# Designing a nanobody against a Pseudonocardiaceae carrier domain-containing protein

The target is a carrier domain-containing protein from Pseudonocardiaceae.

Target sequence, possibly one domain of the protein: MPTPAFDSILLRHLRFAPDGQPLEPDASLRELGLDSMRSVELLFDLEDHYQVTLDEEALNAATFATPRSLYDAVLRAGGSESGALAS

Starting nanobody, numbered sequentially along the chain: QVQLQESGGGLVQAGGSLRLSCAASGRIDPNDAMGWFRQAPGKEREFVAAILHNGGFTNYADSVKGRFTISRDNAKNTVYLQMNSLKPEDTAVYYCAARDRGTYLSQAKYWGQGTQVTVSS

A model of the two together, with the target as the first chain:
């Protein structure tokens, strides 16, 4: 389940994110305005914040499909909220 | 210091192919990002392609997906852009960029001088 800290990073990269409303974990990120350049920049922010590197198996279209799938990829790479840098 | 030098631009007919090279002098972290941007006359510079994680992740602008391929040769400290099925709309100056940590590729510290690609009909 994505956390508020994760969602705040993600929201910086969504063109059409809901104002003042929680981000649905299974919402389509493409429909919320995540394009190819924004995906690269989001990856930078997540890897810096959680101090992880997503590998080739994690870096695919399915991973970037929803907040849940992307958050799960961060966790599988060894990220945790307790080990994350303050953003 | 990192210096980037693009090469391989030129004049080509529509449907043709070109391969751009970006040679880096100095040290670049192979897990960090390098990429290509382009700027047509009278337009804003736009993203074309990025490569990071020692070549394990590539990403492309929608307008070039399926036609362009970014790659890197870490032994030569060089990034390539293979451009196939070229269209007149691809005419632009192509710039190589290298990210340093803490910035986005679009705001990269290191940029090349650019190489002209002209696609005639």
């Amino acid at each position: 389940m994505p956390t508020p800290a994760f969602d705040s990073i993600l929201l910086r990269h969504l063109r059409f994110a809901p104002d003042g409303q929680p981000l649905e974990p299974d919402a389509s990120l493409r429909e919320l305005g995540l394009d190819s350049m924004r995906s690269v920049e989001l990856l930078f922010d997540l890897e810096d914040h959680y101090q992880v590197t997503l590998d080739e198996e994690a870096l695919n279209a399915a991973t970037f499909a929803t907040p849940r799938s992307l958050y799960d990829a961060v966790l599988r790479a060894g990220g945790s909220e307790s080990g994350a840098l303050a953003s | 210091q990192v210096q980037l030098q693009e090469s391989g631009g030129g004049l080509v007919q529509a449907g043709g192919s070109l391969r751009l090279s970006c040679a880096a002098s100095g040290r670049i972290d192979p897990n960090d990002a390098m990429g290509w941007f382009r700027q047509a006359p009278g337009k804003e510079r736009e993203f074309v392609a990025a490569i990071l994680h020692n070549g394990g992740f590539t990403n492309y602008a929608d307008s070039v997906k399926g036609r362009f391929t970014i790659s890197r040769d870490n032994a030569k400290n060089t990034v390539y852009l293979q451009m196939n099925s070229l269209k007149p709309e691809d005419t632009a100056v192509y710039y190589c960029a290298a990210r340093d940590r803490g910035t986005y590729l679009s705001q990269a510290k290191y940029w090349g001088q650019g190489t002209q690609v002209t696609v005639s009909s």

All structures and binding effects described here are computed predictions, and none has been measured.

## CDR3 and the neighbouring loops

Problem: The starting nanobody is the first template, the design on which variants are built. It has no reliable placement on the target, so its contacts are unknown. What does L52Q/Y104R, in CDR2 and CDR3, do?

Solution: The variant underperforms the template in silico and is set aside. Both side chains become more polar, but there is still no dependable model of the complex to explain the loss.

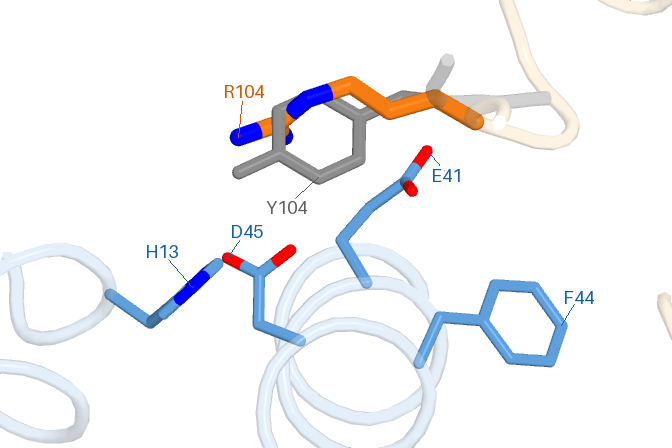
Y104R with target H13, E41, F44 and D45, showing the old side chain in gray, the new one in orange and target residues in blue. These views use one predicted model apiece and draw its polar contacts as dashes; the text counts only contacts that most of the models share.

Problem: Neither M34 in CDR1 nor T103 in CDR3 has known target partners. How does M34F/T103Q compare?

Solution: Predicted binding is essentially unchanged, and the template stays. The placement remains uncertain. The two larger side chains may each be tolerated, or their effects may cancel.

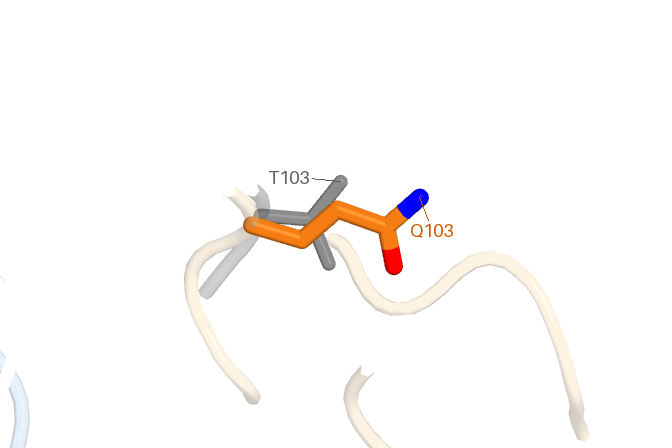
T103Q, with no target residue near enough to draw.

Problem: Y104L/L105Y exchanges two adjacent CDR3 side chains whose contacts are unresolved. Does their order matter?

Solution: The exchange is predicted to weaken binding and is dropped. No contacts can be assigned, but since composition is unchanged, the location of the aromatic ring or the leucine probably matters.

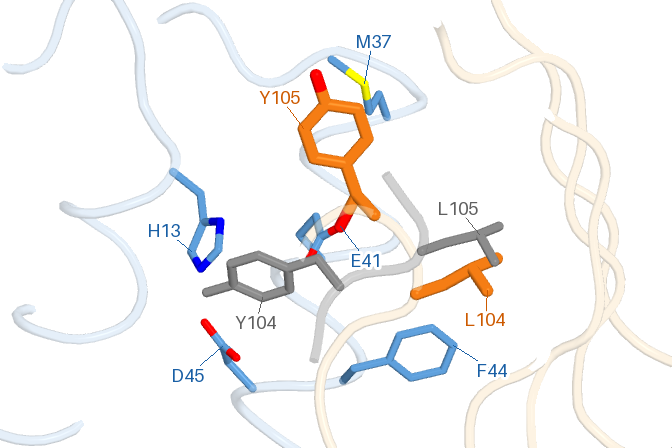
Y104L/L105Y with target H13, M37, E41, F44 and D45.

Problem: R99L/T103L puts leucine in place of a charged and a polar CDR3 residue, both without established contacts. What follows?

Solution: This variant underperforms in silico, leaving the template as it is. Its binding geometry is unclear, although losing a positive charge could be unhelpful against such an acidic target.

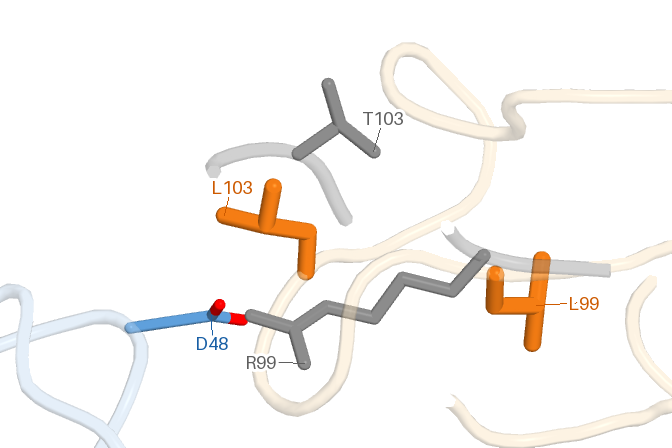
R99L/T103L with target D48, the old binder superimposed on the new pose.

Problem: N59G/Y104W removes a CDR2 side chain and enlarges a CDR3 ring, again where contacts are unknown. How does it fare?

Solution: The pair is predicted to weaken binding and is not kept. No trustworthy complex shows why. Three variants lacking the binder's Y104 have now lost ground, suggesting that tyrosine is useful, though each carries a second substitution.

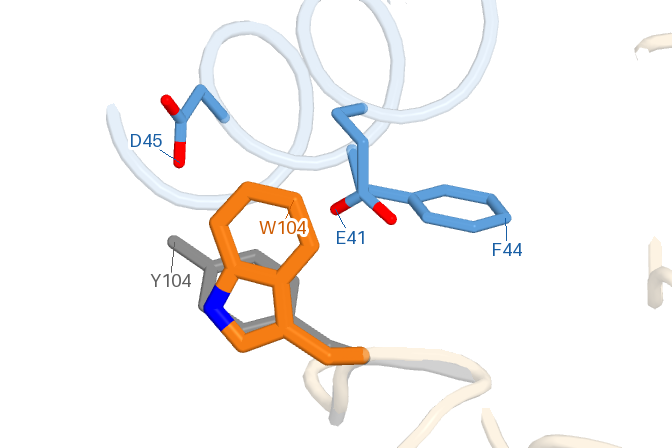
Y104W with target E41, F44 and D45, the old binder superimposed on the new pose.

## Side chains and backbone in CDR2 and CDR3

Problem: L52 in CDR2 and S106 in CDR3 have no assigned partners. What is the effect of L52N/S106G?

Solution: The variant outperforms the template in silico and replaces it. The nanobody now takes a well-defined position. Its N52 hydrogen-bonds to target E47 and the backbone of target L54, while its G106 backbone hydrogen-bonds to target E41.

Asparagine's short amide offers polar bonds that a leucine side chain cannot, and glycine may let CDR3 adopt a better shape. Either could account for the gain. The longer amide of L52Q was tried only alongside Y104R, so it cannot be compared directly.

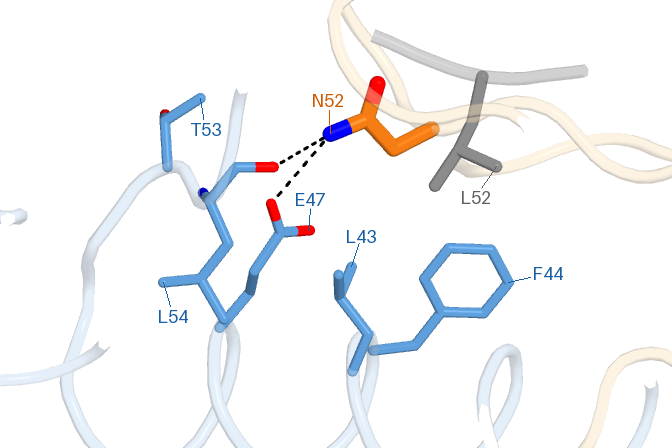
L52N with target L43, F44, E47, T53 and L54.

Problem: In this template, G56 grazes target D55 and E56, while R99 rests against target F44 and forms a salt bridge with target D48. What does G56P/R99I do?

Solution: It is predicted to weaken binding greatly and is discarded. The nanobody can no longer be placed reliably. Isoleucine cannot form the salt bridge, and proline forbids many backbone shapes open to glycine, so both are plausible causes.

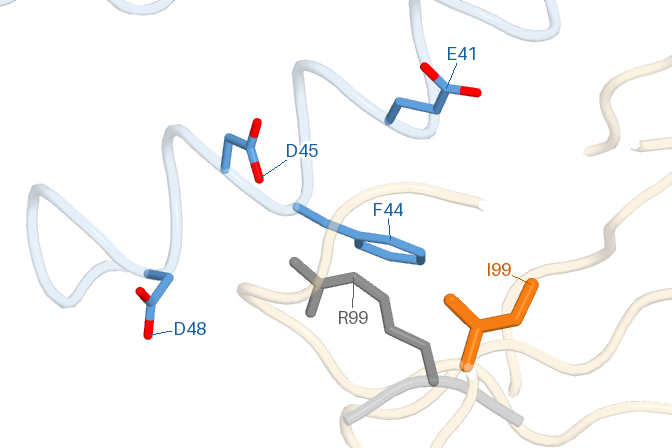
R99I with target E41, F44, D45 and D48.

## CDR1 and the start of CDR3

Problem: The binder's I28 and M34 make no consistent contact with the target. How does I28T/M34F perform?

Solution: The pair is predicted to strengthen binding and joins the template. Neither new residue engages the target consistently, so contacts do not explain the gain; an effect on loop shape is possible. M34F also appeared in the neutral M34F/T103Q variant, but with a different partner and template, which leaves the credit unresolved.

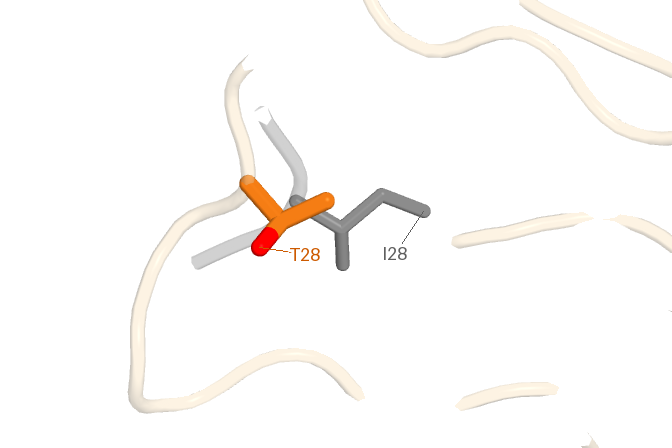
I28T, with no target residue within drawing range.

Problem: In CDR1, P30 has no regular target partner, and A33 sits against target F44. What happens with P30S/A33G?

Solution: The variant outperforms the template by a wide margin in silico and is carried forward. S30 likewise has no regular partner, and G33 only brushes target F44. Elsewhere, the binder's framework F47 gains contact with target V40, its N52 loses contact with target F44, and its D32 comes near the similarly charged target D48.

Removing a methyl group and a proline constraint may let the nanobody settle more favorably, despite that possible repulsion. The two contributions cannot be separated.

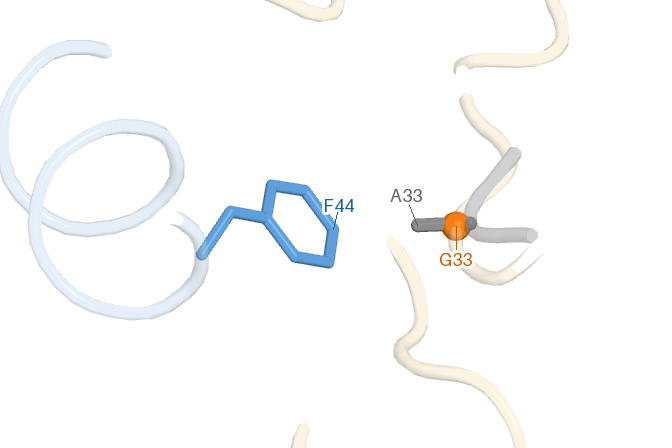
A33G with target F44.

Problem: Neither N31 in CDR1 nor D100 in CDR3 keeps a contact with the target. What comes of N31I/D100E?

Solution: It underperforms badly in silico and is not adopted. The binding position becomes uncertain, and no direct contact accounts for this. Asparagine and aspartate often stabilize turns, so either substitution might disturb a loop.

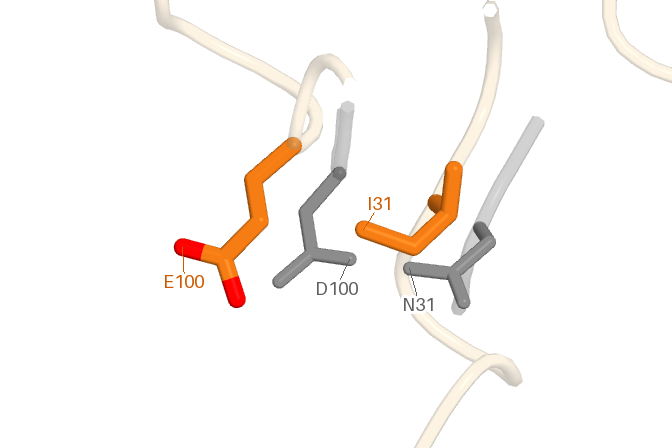
N31I/D100E, with no target residue close enough to show.

Problem: The binder's R101 lies against target D48, whereas N31 has no lasting partner. How does N31I/R101P compare?

Solution: These substitutions are predicted to weaken binding sharply, so the template stands. No dependable complex emerges. Proline removes a positive charge beside an acidic residue and may distort CDR3. However, N31I is shared with the previous variant and could contribute to both losses.

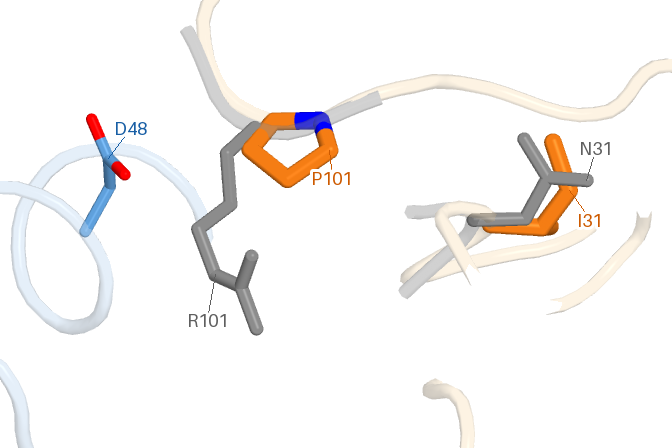
N31I/R101P with target D48.

## Around the target's hydrophobic patch

Problem: The binder's D32 sits near target D48, and its F57 nestles among target V40, L43, L59 and F64. What does D32K/F57V do?

Solution: In silico, the variant underperforms heavily and is dropped. Its placement is unresolved. Lysine could relieve the charge repulsion, but valine is probably too small to cover the hydrophobic patch. The charge reversal itself remains untested in isolation.

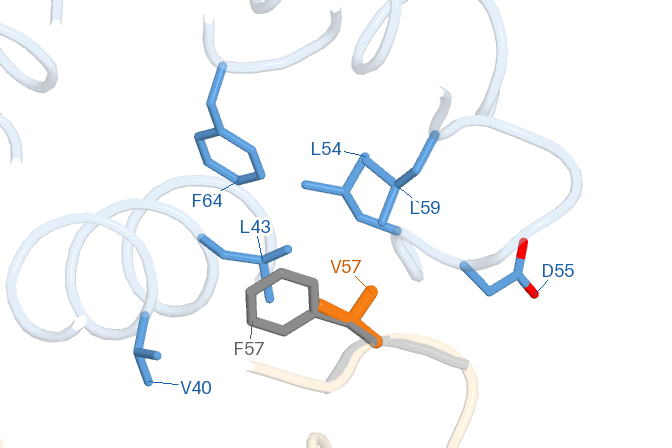
F57V with target V40, L43, L54, D55, L59 and F64, the variant overlaid on the template's pose.

Problem: F57 covers that same patch, while the backbone of the binder's G102 hydrogen-bonds to target D48. What is the effect of F57L/G102T?

Solution: The pair is predicted to weaken binding substantially and is left out. New contacts cannot be read reliably. Leucine, like valine, is hydrophobic but lacks the broad ring that this patch may prefer. Branched threonine could also hinder the backbone shape that G102 uses.

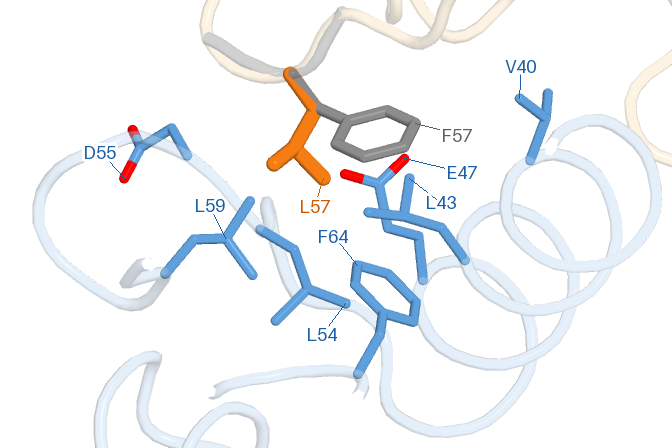
F57L with target V40, L43, E47, L54, D55, L59 and F64, the variant overlaid on the template's pose.

Problem: The binder's G33 skims target F44. Its N59 hydrogen-bonds to the backbone of target S36 and leans on target V40. How does G33I/N59F fare?

Solution: It falls far short of the template in silico and is rejected. The model yields no clear docking position. Phenylalanine cannot supply asparagine's hydrogen bond, and isoleucine may crowd target F44. Crowding would fit the earlier gain with P30S/A33G, though neither variant isolates position 33.

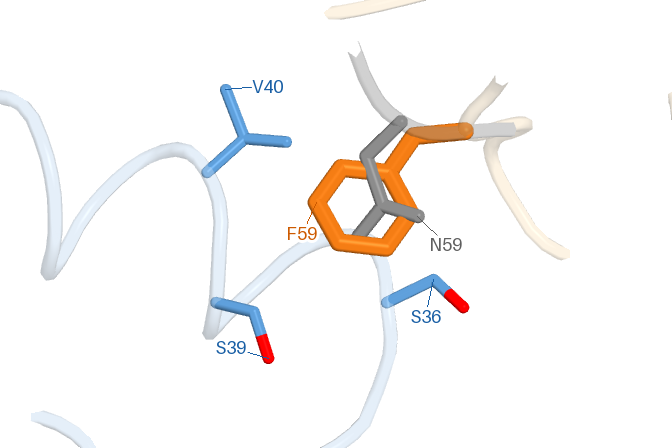
N59F with target S36, S39 and V40.

## Contacts with the target's polar and acidic residues

Problem: In CDR2, H53 touches and hydrogen-bonds to target T53, and N54 hydrogen-bonds to target D55. What follows from H53L/N54K?

Solution: The substitutions are predicted to weaken binding greatly, and the template is retained. The binder's K54 forms a salt bridge with target D48 in place of the bond to target D55, and its N52 regains contact with target F44. Meanwhile, L53 has no consistent partner, and the binder's Y104 loses its hydrogen bond to target D45. The new contacts apparently fail to repay the polar bonds lost across both loops.

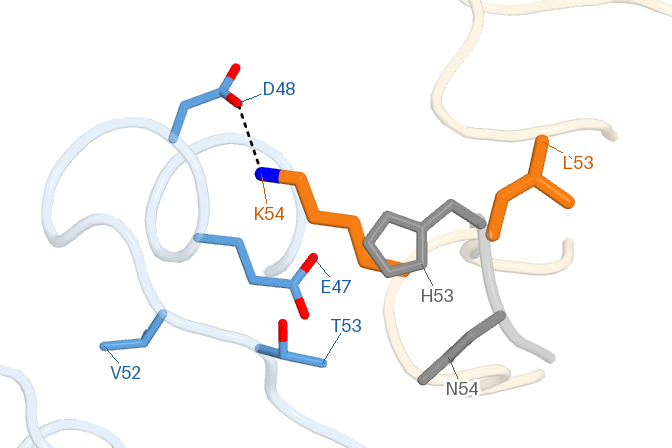
H53L/N54K with target E47, D48, V52 and T53, the old binder superimposed on the new pose.

Problem: In CDR3, Y104 rests on target H13 and E41 and hydrogen-bonds to target D45. L105 lies against target F44, with a backbone hydrogen bond to target E41. What does Y104Q/L105R do?

Solution: The variant underperforms severely in silico and is not kept. Its position on the target is undefined. Although arginine complements the nearby acids in charge, this surface probably also needs the close fit of tyrosine and leucine. That reading agrees with the earlier losses involving these positions.

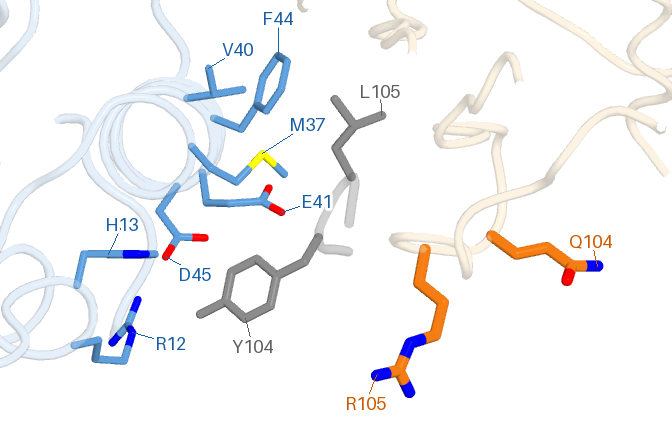
Y104Q/L105R with target R12, H13, M37, V40, E41, F44 and D45, the variant overlaid on the template's pose.

## The whole interface

The best design carries I28T/P30S/A33G/M34F/L52N/S106G. It far outperforms the starting nanobody in silico, and its interface is modelled with confidence.

Final sequence: QVQLQESGGGLVQAGGSLRLSCAASGRTDSNDGFGWFRQAPGKEREFVAAINHNGGFTNYADSVKGRFTISRDNAKNTVYLQMNSLKPEDTAVYYCAARDRGTYLGQAKYWGQGTQVTVSS

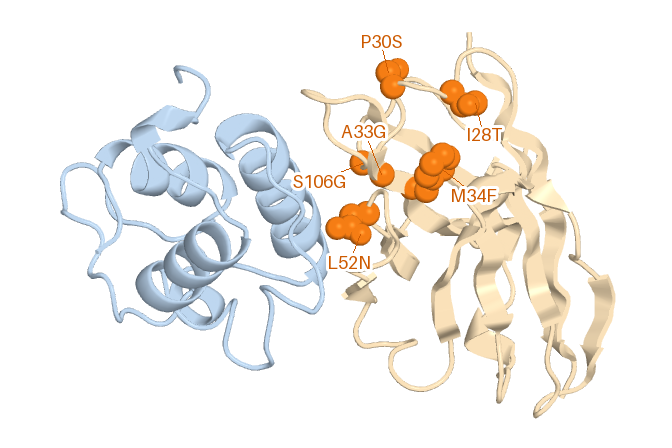
The final complex, with the target in pale blue, the binder in pale orange and side chains that differ from the start as orange spheres.

The predictions favor a binder that covers the target's hydrophobic surface while bonding to the polar groups around it. An aromatic F57 suits the patch formed by target V40, L43, L59 and F64. The binder's A50 adds contact with target V40, framework F37 meets target M37, and framework F47 spans target S36, M37 and V40.

In CDR2, the favored design uses neutral amides for hydrogen bonds: N52 to target E47 and the target L54 backbone, N54 to target D55, and N59 to the target S36 backbone. Its H53 adds a bond to target T53.

In CDR3, the long, positive R99 reaches both target F44 and D48. Y104 supplies a ring and a hydroxyl near target H13, E41 and D45, and L105 offers a nonpolar surface to target F44. Backbone bonds run from G102 to target D48 and from L105 and G106 to target E41. CDR1 appears to help indirectly, with T28, S30, G33 and F34 as the preferred combination.

The predictions argue against adding bulk at binder positions 33 or 59, removing the rings at 57 or 104, placing proline at 56 or 101, and making 31, 53 or 99 aliphatic. Because every substitution comes in a pair, each of these single-position preferences remains an inference.